The target is a nitroreductase from unclassified Chloroflexota.

Target sequence: MVEKIKDTQPPRGLARLGWRAPIWFYRLGLGSLLGGRFVLLNHIGRKSGQPRQAVLEVIQHNQETGAYVVASGFGEKSDWYQNVIAHPEITLQVKKKRLTAYAERLELSQATEVMLDYNRHHPAALRTLAGILGYRTDGSETDVRFLAGVIPIVALKPRIL

Starting minibinder: DLKKKLKIFLKISKIGKEALEEAYKNGEITEDEAIFKQYQYDYFDSVAEKALKKVEDEEEEEQ

In silico complex, binder last:
């Protein structure tokens, strides 16, 4: 039986500063040190219209298209995911570059290929991602294909100006 | 300067790790959520600590 202990709430005050430490990494100008493993996403709150920020791990960088592929670890209910679906024109910071981009959820076949590749290169990270959504996995290809169907995988596609 | 920015980040990160531990102990987040967020802090801290050591080593060579 799954028991919900408490609704998740962000900390307030100084603890909120620390809770948001990854965003501050970019604001302090340190983003180059991460290479392409993370991006800072600037997105629009779908109800408030207010700018929001999230730091997302890049699970794949498509060298041909330039797209940064990210996963919604909290699923479809994730605020950043819902916000980029509602307002797909977003900006990214990768290293020190600021890019305009368009967010698009990958179809199942593309998401599956991304997740199989992610599992090959970062199997422990994949198991952690699955665990957030309540799935245990041994990392088998069958499990990875299932996860690709339940975890939203989003391509952040840079625009050419 | 870079050294100062790295030290500021590590202080902010320490506050965040303490808040994470408290949130987990109070049942405000699940174990898997805590592991996920801890992974992110650890990765960022590792990057900052390596960069800080490199800067400090370079300063010793110059002095």
């Amino acid at each position: 039986m799954v028991e919900k202990i408490k609704d998740t709430q962000p900390p307030r005050g100084l603890a909120r500063l620390g809770w948001r430490a990854p965003i501050w990494f970019y604001r302090l100008g340190l983003g180059s040190l991460l290479g392409g493993r993370f991006v800072l996403l600037n997105h629009i709150g779908r109800k408030s219209g207010q700018p929001r920020q999230a730091v997302l791990e890049v699970i794949q960088h498509n060298q041909e298209t330039g797209a940064y592929v990210v996963a919604s670890g909290f699923g479809e209910k994730s605020d950043w995911y819902q916000n980029v679906i509602a307002h797909p024109e977003i900006t990214l910071q990768v290293k020190k570059k600021r890019l305009t981009a368009y967010a698009e959820r990958l179809e199942l076949s593309q998401a599956t290929e991304v997740m199989l590749d992610y599992n090959r290169h970062h199997p422990a990270a994949l198991r952690t991602l699955a665990g957030i959504l309540g799935y245990r996995t041994d990392g088998s290809e069958t499990d990875v294909r299932f996860l690709a169907g339940v975890i939203p995988i989003v391509a952040l596609k840079p625009r050419i100006l | 300067d870079l050294k100062k920015k790295l030290k500021i980040f590590l202080k902010i990160s320490k506050i965040g790790k303490e808040a994470l531990e408290e949130a987990y102990k109070n049942g405000e987040i699940t174990e898997d959520e805590a592991i996920f967020k801890q992974y992110q802090y650890d990765y960022f801290d590792s990057v900052a600590e390596k960069a800080l050591k490199k800067v400090e080593d370079e300063e010793e060579e110059e002095q």

All structures and binding effects here are computed predictions, not measurements.

## Round 1: F9M, G16L, K37W

When F9M, G16L and K37W go into the starting binder, our first baseline, predicted binding declines sharply. Binder F9 normally rests on target A21 and F25, K37 hydrogen-bonds to the backbone of target W19, and G16 grazes target G18 and W19. Leucine may not fit where glycine does, but the variant has no reliable pose to check.

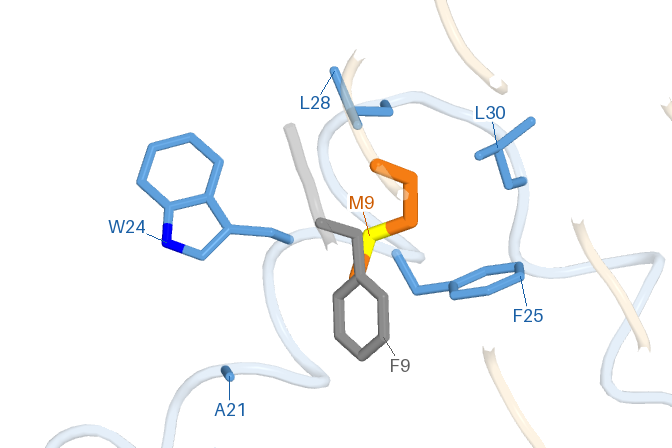
F9M, old side chain gray and new orange, with target A21, W24 and F25 in blue. In every panel, a dashed line is a polar contact in that particular model; the text follows the consensus of the predictions, so the two can differ.

## Round 2: G27Y, D32Q, E33L

Between the baseline and the G27Y, D32Q, E33L variant, the better predicted binder is the baseline. Binder Q32 meets target G131, and L33 adds target W19 and I132 to its position's F74 contact, while Y27 finds no steady partner. However, the pose shifts and the binder's first helix trades several contacts, which may offset those gains.

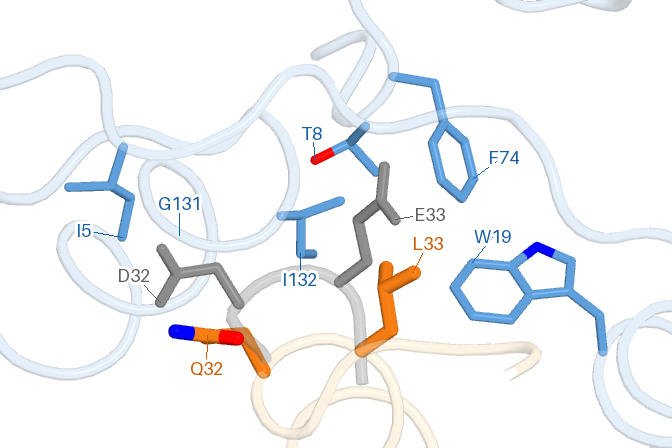
E33L and D32Q near target W19, F74, G131 and I132.

## Round 3: F36T, Y41S, A48F

For F36T, Y41S and A48F, predicted affinity is far down. Binder F36 ordinarily lies against target I132, Y41 hydrogen-bonds to the target backbone at G18 and W19, and A48 skims target F25. No dependable pose emerges. Shrinking two aromatics could remove support, and the new ring could crowd the interface.

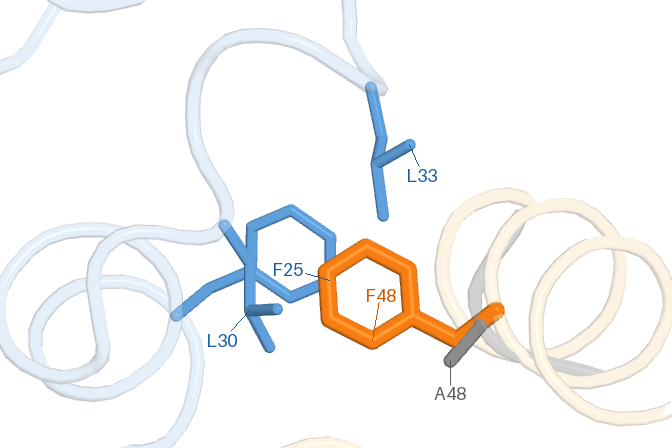
A48F laid onto the baseline's pose, beside target F25, L30 and L33.

## Round 4: K5Q, F9W, Q40S

K5Q, F9W and Q40S leave predicted affinity about as is, so the baseline stays. Binder W9 keeps phenylalanine's target partners, A21 and F25, and adds P22, W24 and L30. Binder Q5 reaches target L28, and position 40 trades target P22 for F38. The pose also shifts, costing binder I12 and I15 contacts and perhaps cancelling the larger ring's gains.

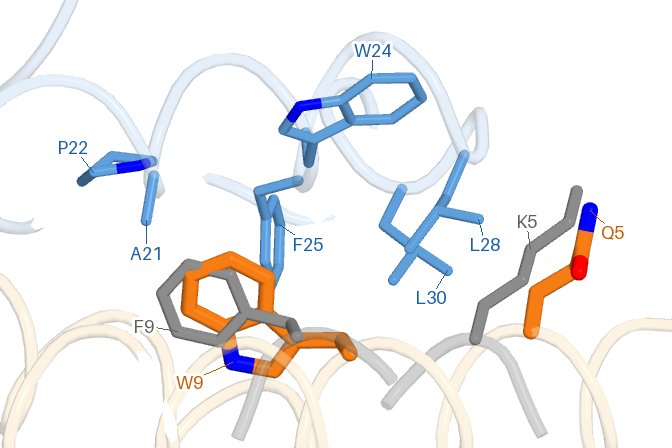
F9W and K5Q with target A21, P22, W24, F25, L28 and L30.

## Round 5: E28D, F36Y, F44I

With E28D, F36Y and F44I introduced, modelled binding falls steeply. Binder F44 fills a hydrophobic pocket of target P22, F25, Y26, L34, F38 and V55, whereas I44 reaches only F25 and L34. Underfilling is a likely cause, though the pose also shifts, D28 loses a backbone hydrogen bond to target T8, and Y36 adds target W19.

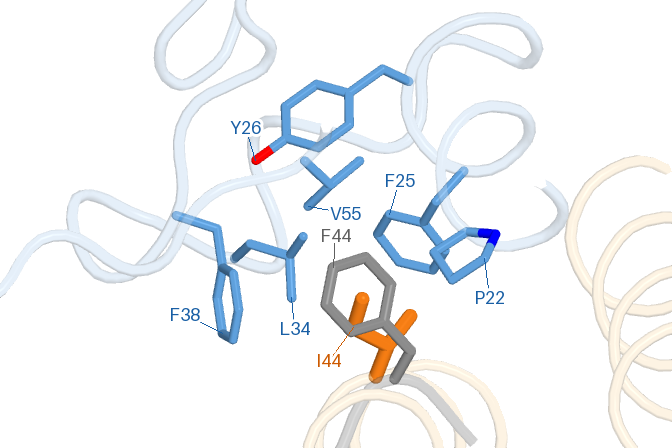
F44I among target P22, F25, Y26, L34, F38 and V55.

## Round 6: L2F, G27E, Y39F

Of the baseline and the L2F, G27E, Y39F variant, neither is predicted to bind clearly better. Binder F2 settles on target L30 and L33, while F39, lacking tyrosine's hydroxyl, loses the hydrogen bond to target R37. Position 27 still has no steady contact. Gain and loss may balance, or both may be minor. The baseline stays.

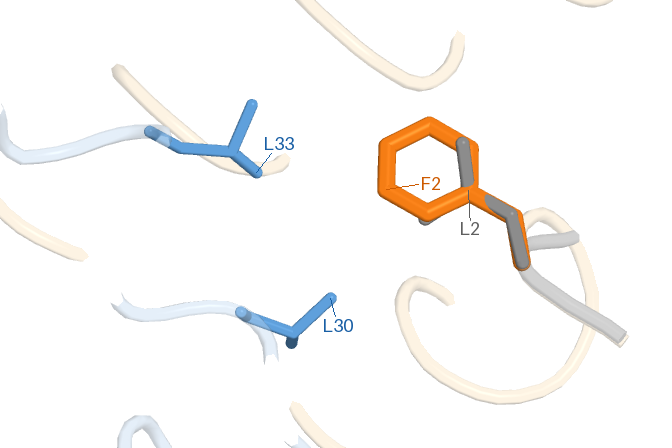
L2F beside target L30 and L33.

## Round 7: G16S, E28N, F44L

The affinity prediction for G16S, E28N and F44L comes back much lower. These alter the binder's glycine near target G18 and W19, its loop contact with target T8, and its pocket-filling ring. Leucine may be a poor substitute for that broad, flat ring, but without a trustworthy pose the cause is uncertain.

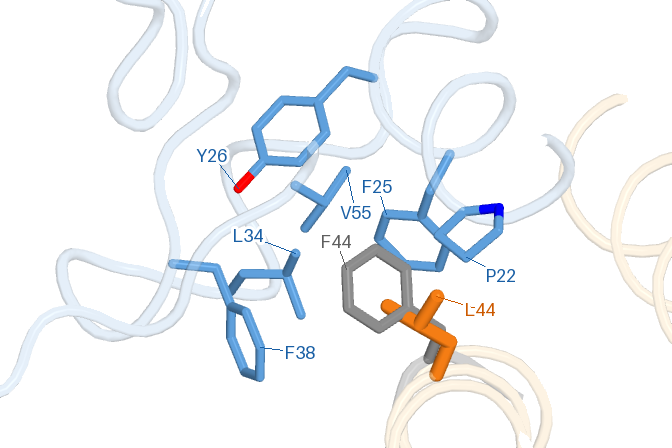
F44L with target P22, F25, Y26, L34, F38 and V55.

## Round 8: E28K, K37L, A48N

E28K, K37L and A48N greatly weaken predicted affinity. Binder K28 loses the backbone hydrogen bond to target T8, and L37 lets go of target W19. Binder N48 now presses a polar amide against target F25. That mismatch or the charge reversal at 28 could matter as much as the lost contacts.

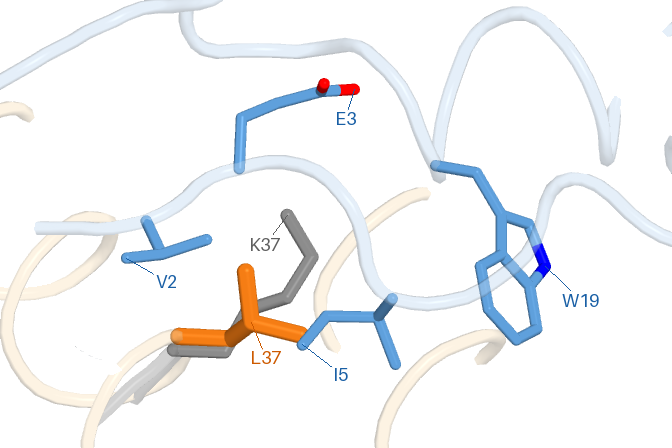
K37L with target V2, E3, I5 and W19.

## Round 9: A19F, E22I, E33Q

When A19F, E22I and E33Q enter the baseline, predicted binding improves. In a shifted pose, binder F19 covers target L14 and L17, beyond alanine's reach, and I22 just brushes L14. Binder Q33 keeps target F74, adds W19 and I132, and hydrogen-bonds to the I132 backbone.

Glutamine's amide can donate a hydrogen bond, which glutamate's carboxylate cannot, and it is cheaper to bury. Both F19 and Q33 plausibly help, though neither is tested alone. All three changes carry forward.

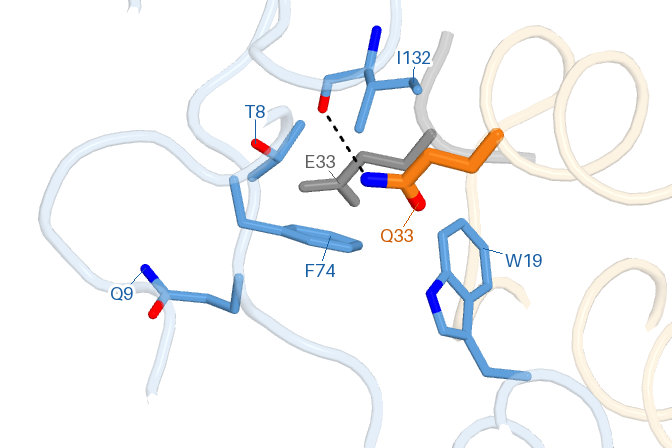
E33Q near target W19, F74 and I132.

## Round 10: L20R, T30S, F36M

Comparing the new baseline with the L20R, T30S, F36M variant, the prediction strongly favors the baseline. Binder F36 spans target W19, T128 and I132, but M36 retains only I132. Binder R20 loses target G18, S30 loses target K6, and Q33 loses its hydrogen bond. Thinner packing around target W19 probably contributes.

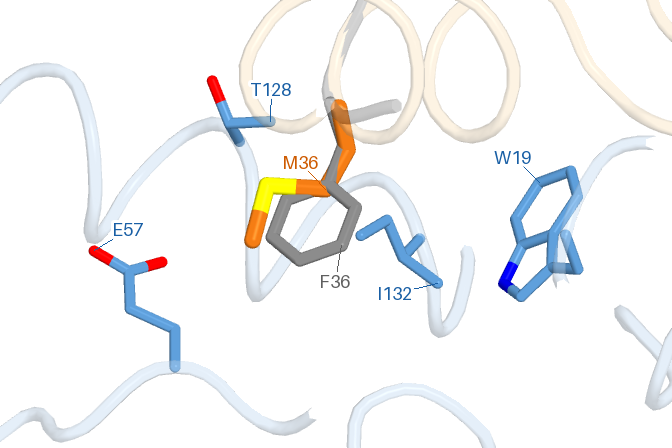
F36M with target W19, E57, T128 and I132.

## Round 11: I29L, F36Y, A51E

For I29L, F36Y and A51E, computed affinity is essentially flat. Binder Y36 preserves the ring's contacts with target W19, T128 and I132, suggesting that either aromatic fits. Binder L29 closes on target A15 and W19, and E51 on target L33, while binder L20 slips off W19. None of these changes is kept from this round.

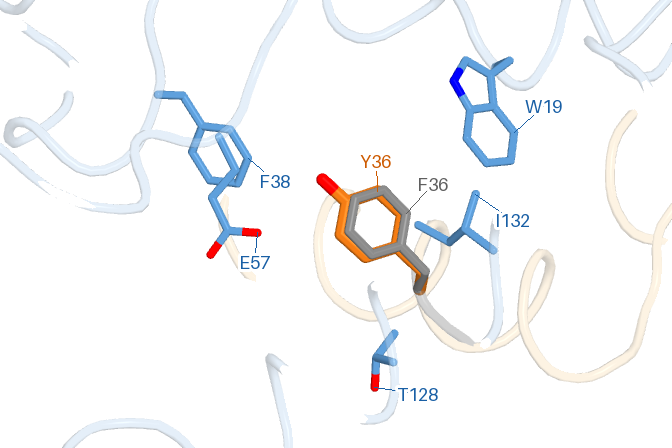
F36Y with target W19, F38, E57, T128 and I132.

## Round 12: E28P, Y39W, F44A

E28P, Y39W and F44A severely weaken expected affinity, and no convincing pose remains. Binder positions 28 and 39 make little contact in this baseline, so suspicion falls on F44A, which leaves a methyl group to fill the target pocket. Proline could also distort the binder's loop.

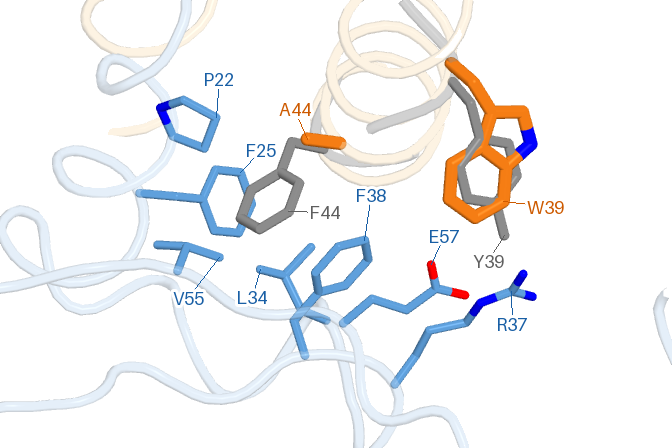
F44A and Y39W with target F25, L34, R37, F38 and E57.

## Round 13: K5E, F9W, Q40L

When K5E, F9W and Q40L are added, predicted binding holds steady and the baseline stays. Binder position 5 still touches target L28 and L30, and position 40 still touches target P22 and F38. Binder W9 spreads onto target A21, P22 and L30, but again the wider footprint comes with no net gain. The contacts don't explain why.

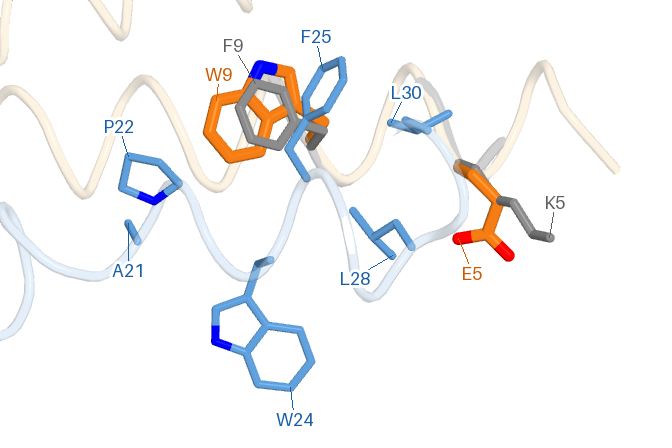
F9W and K5E near target A21, P22, W24, F25, L28 and L30.

## Round 14: F19I, D32N, F44G

Between the baseline and the F19I, D32N, F44G variant, the baseline is by far the better predicted binder. Binder G44 leaves the pocket empty, only grazing target L34, and glycine also tends to destabilize helices. That is probably the main cost, although I19 swaps target L17 for G18 and the first helix's contacts rearrange. Binder N32 stays on target G131.

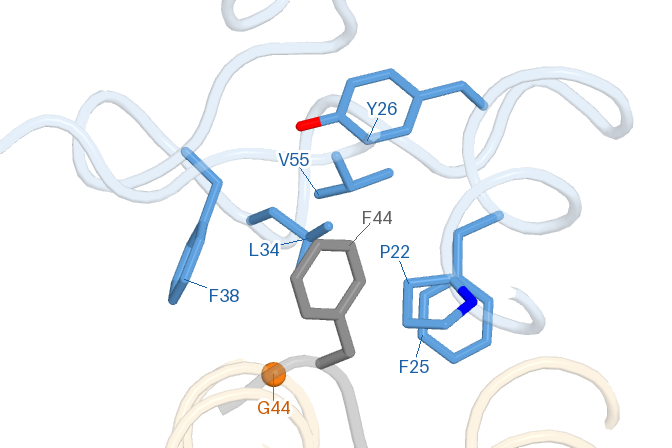
F44G among target P22, F25, Y26, L34, F38 and V55.

## Round 15: F36Y, K37A, Q40V

For F36Y, K37A and Q40V, predicted affinity is up. Binder Y36 keeps the ring's packing and hydrogen-bonds to target E57, as binder Y39 now does too. Binder V40 offers target P22 and F38 a nonpolar surface in place of glutamine's amide. Binder A37 gives up lysine's contacts with target W19, so those appear dispensable here.

F36Y gains no E57 bond in rounds 5 or 11, which suggests that its value depends on its neighbors. All three changes carry forward.

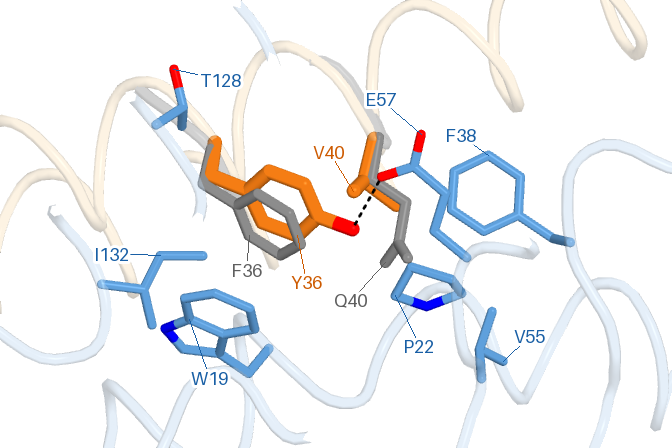
F36Y and Q40V with target W19, P22, F38, E57 and I132.

## Round 16: I29L, D42A, A51E

I29L, D42A and A51E leave modelled affinity about the same. Binder L29 and E51 turn glancing contacts into packing on target W19 and L33 respectively, while position 42 has no steady partner either way. These additions seem to matter little, and the baseline stays.

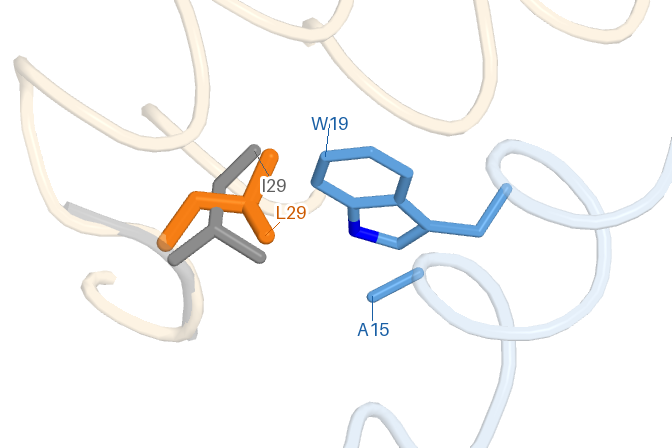
I29L beside target A15 and W19.

## The final design and what the target wants

The best design comes from round 15 and carries A19F, E22I, E33Q, F36Y, K37A and Q40V. It is predicted to bind far better than the start, with a confidently modelled interface.

Final sequence: DLKKKLKIFLKISKIGKEFLEIAYKNGEITEDQAIYAQYVYDYFDSVAEKALKKVEDEEEEEQ

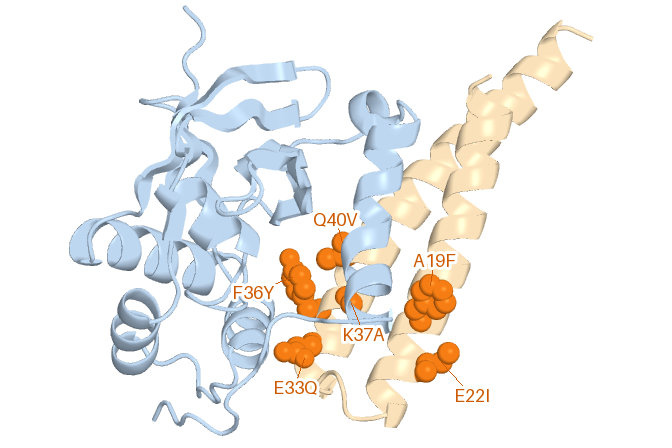
The final complex, target pale blue and binder pale orange, with changed side chains as orange spheres.

The predictions favor phenylalanine at binder position 44, filling the pocket lined by target P22, F25, Y26, L34, F38 and V55, with binder V40, Y43 and V47 around it. On the first helix they favor hydrophobic coverage, with binder F9 on target W24 and F25, and F19 on target L14 and L17.

The favored polar groups are neutral ones that both pack and hydrogen-bond: binder Q33 to the target's I132 backbone, Y36 and Y39 to target E57, and Y41 to the target's G18 backbone.

Above all, avoid shrinking binder F44: every variant with isoleucine, leucine, alanine or glycine there is predicted to bind far worse. So are those that remove the ring at 36, replace E28, or enlarge G16 or A48, though companion changes may be responsible. Extra contact at binder positions 2, 9, 29 and 51 brings no evident gain. Since every round combines changes, these preferences remain inferences.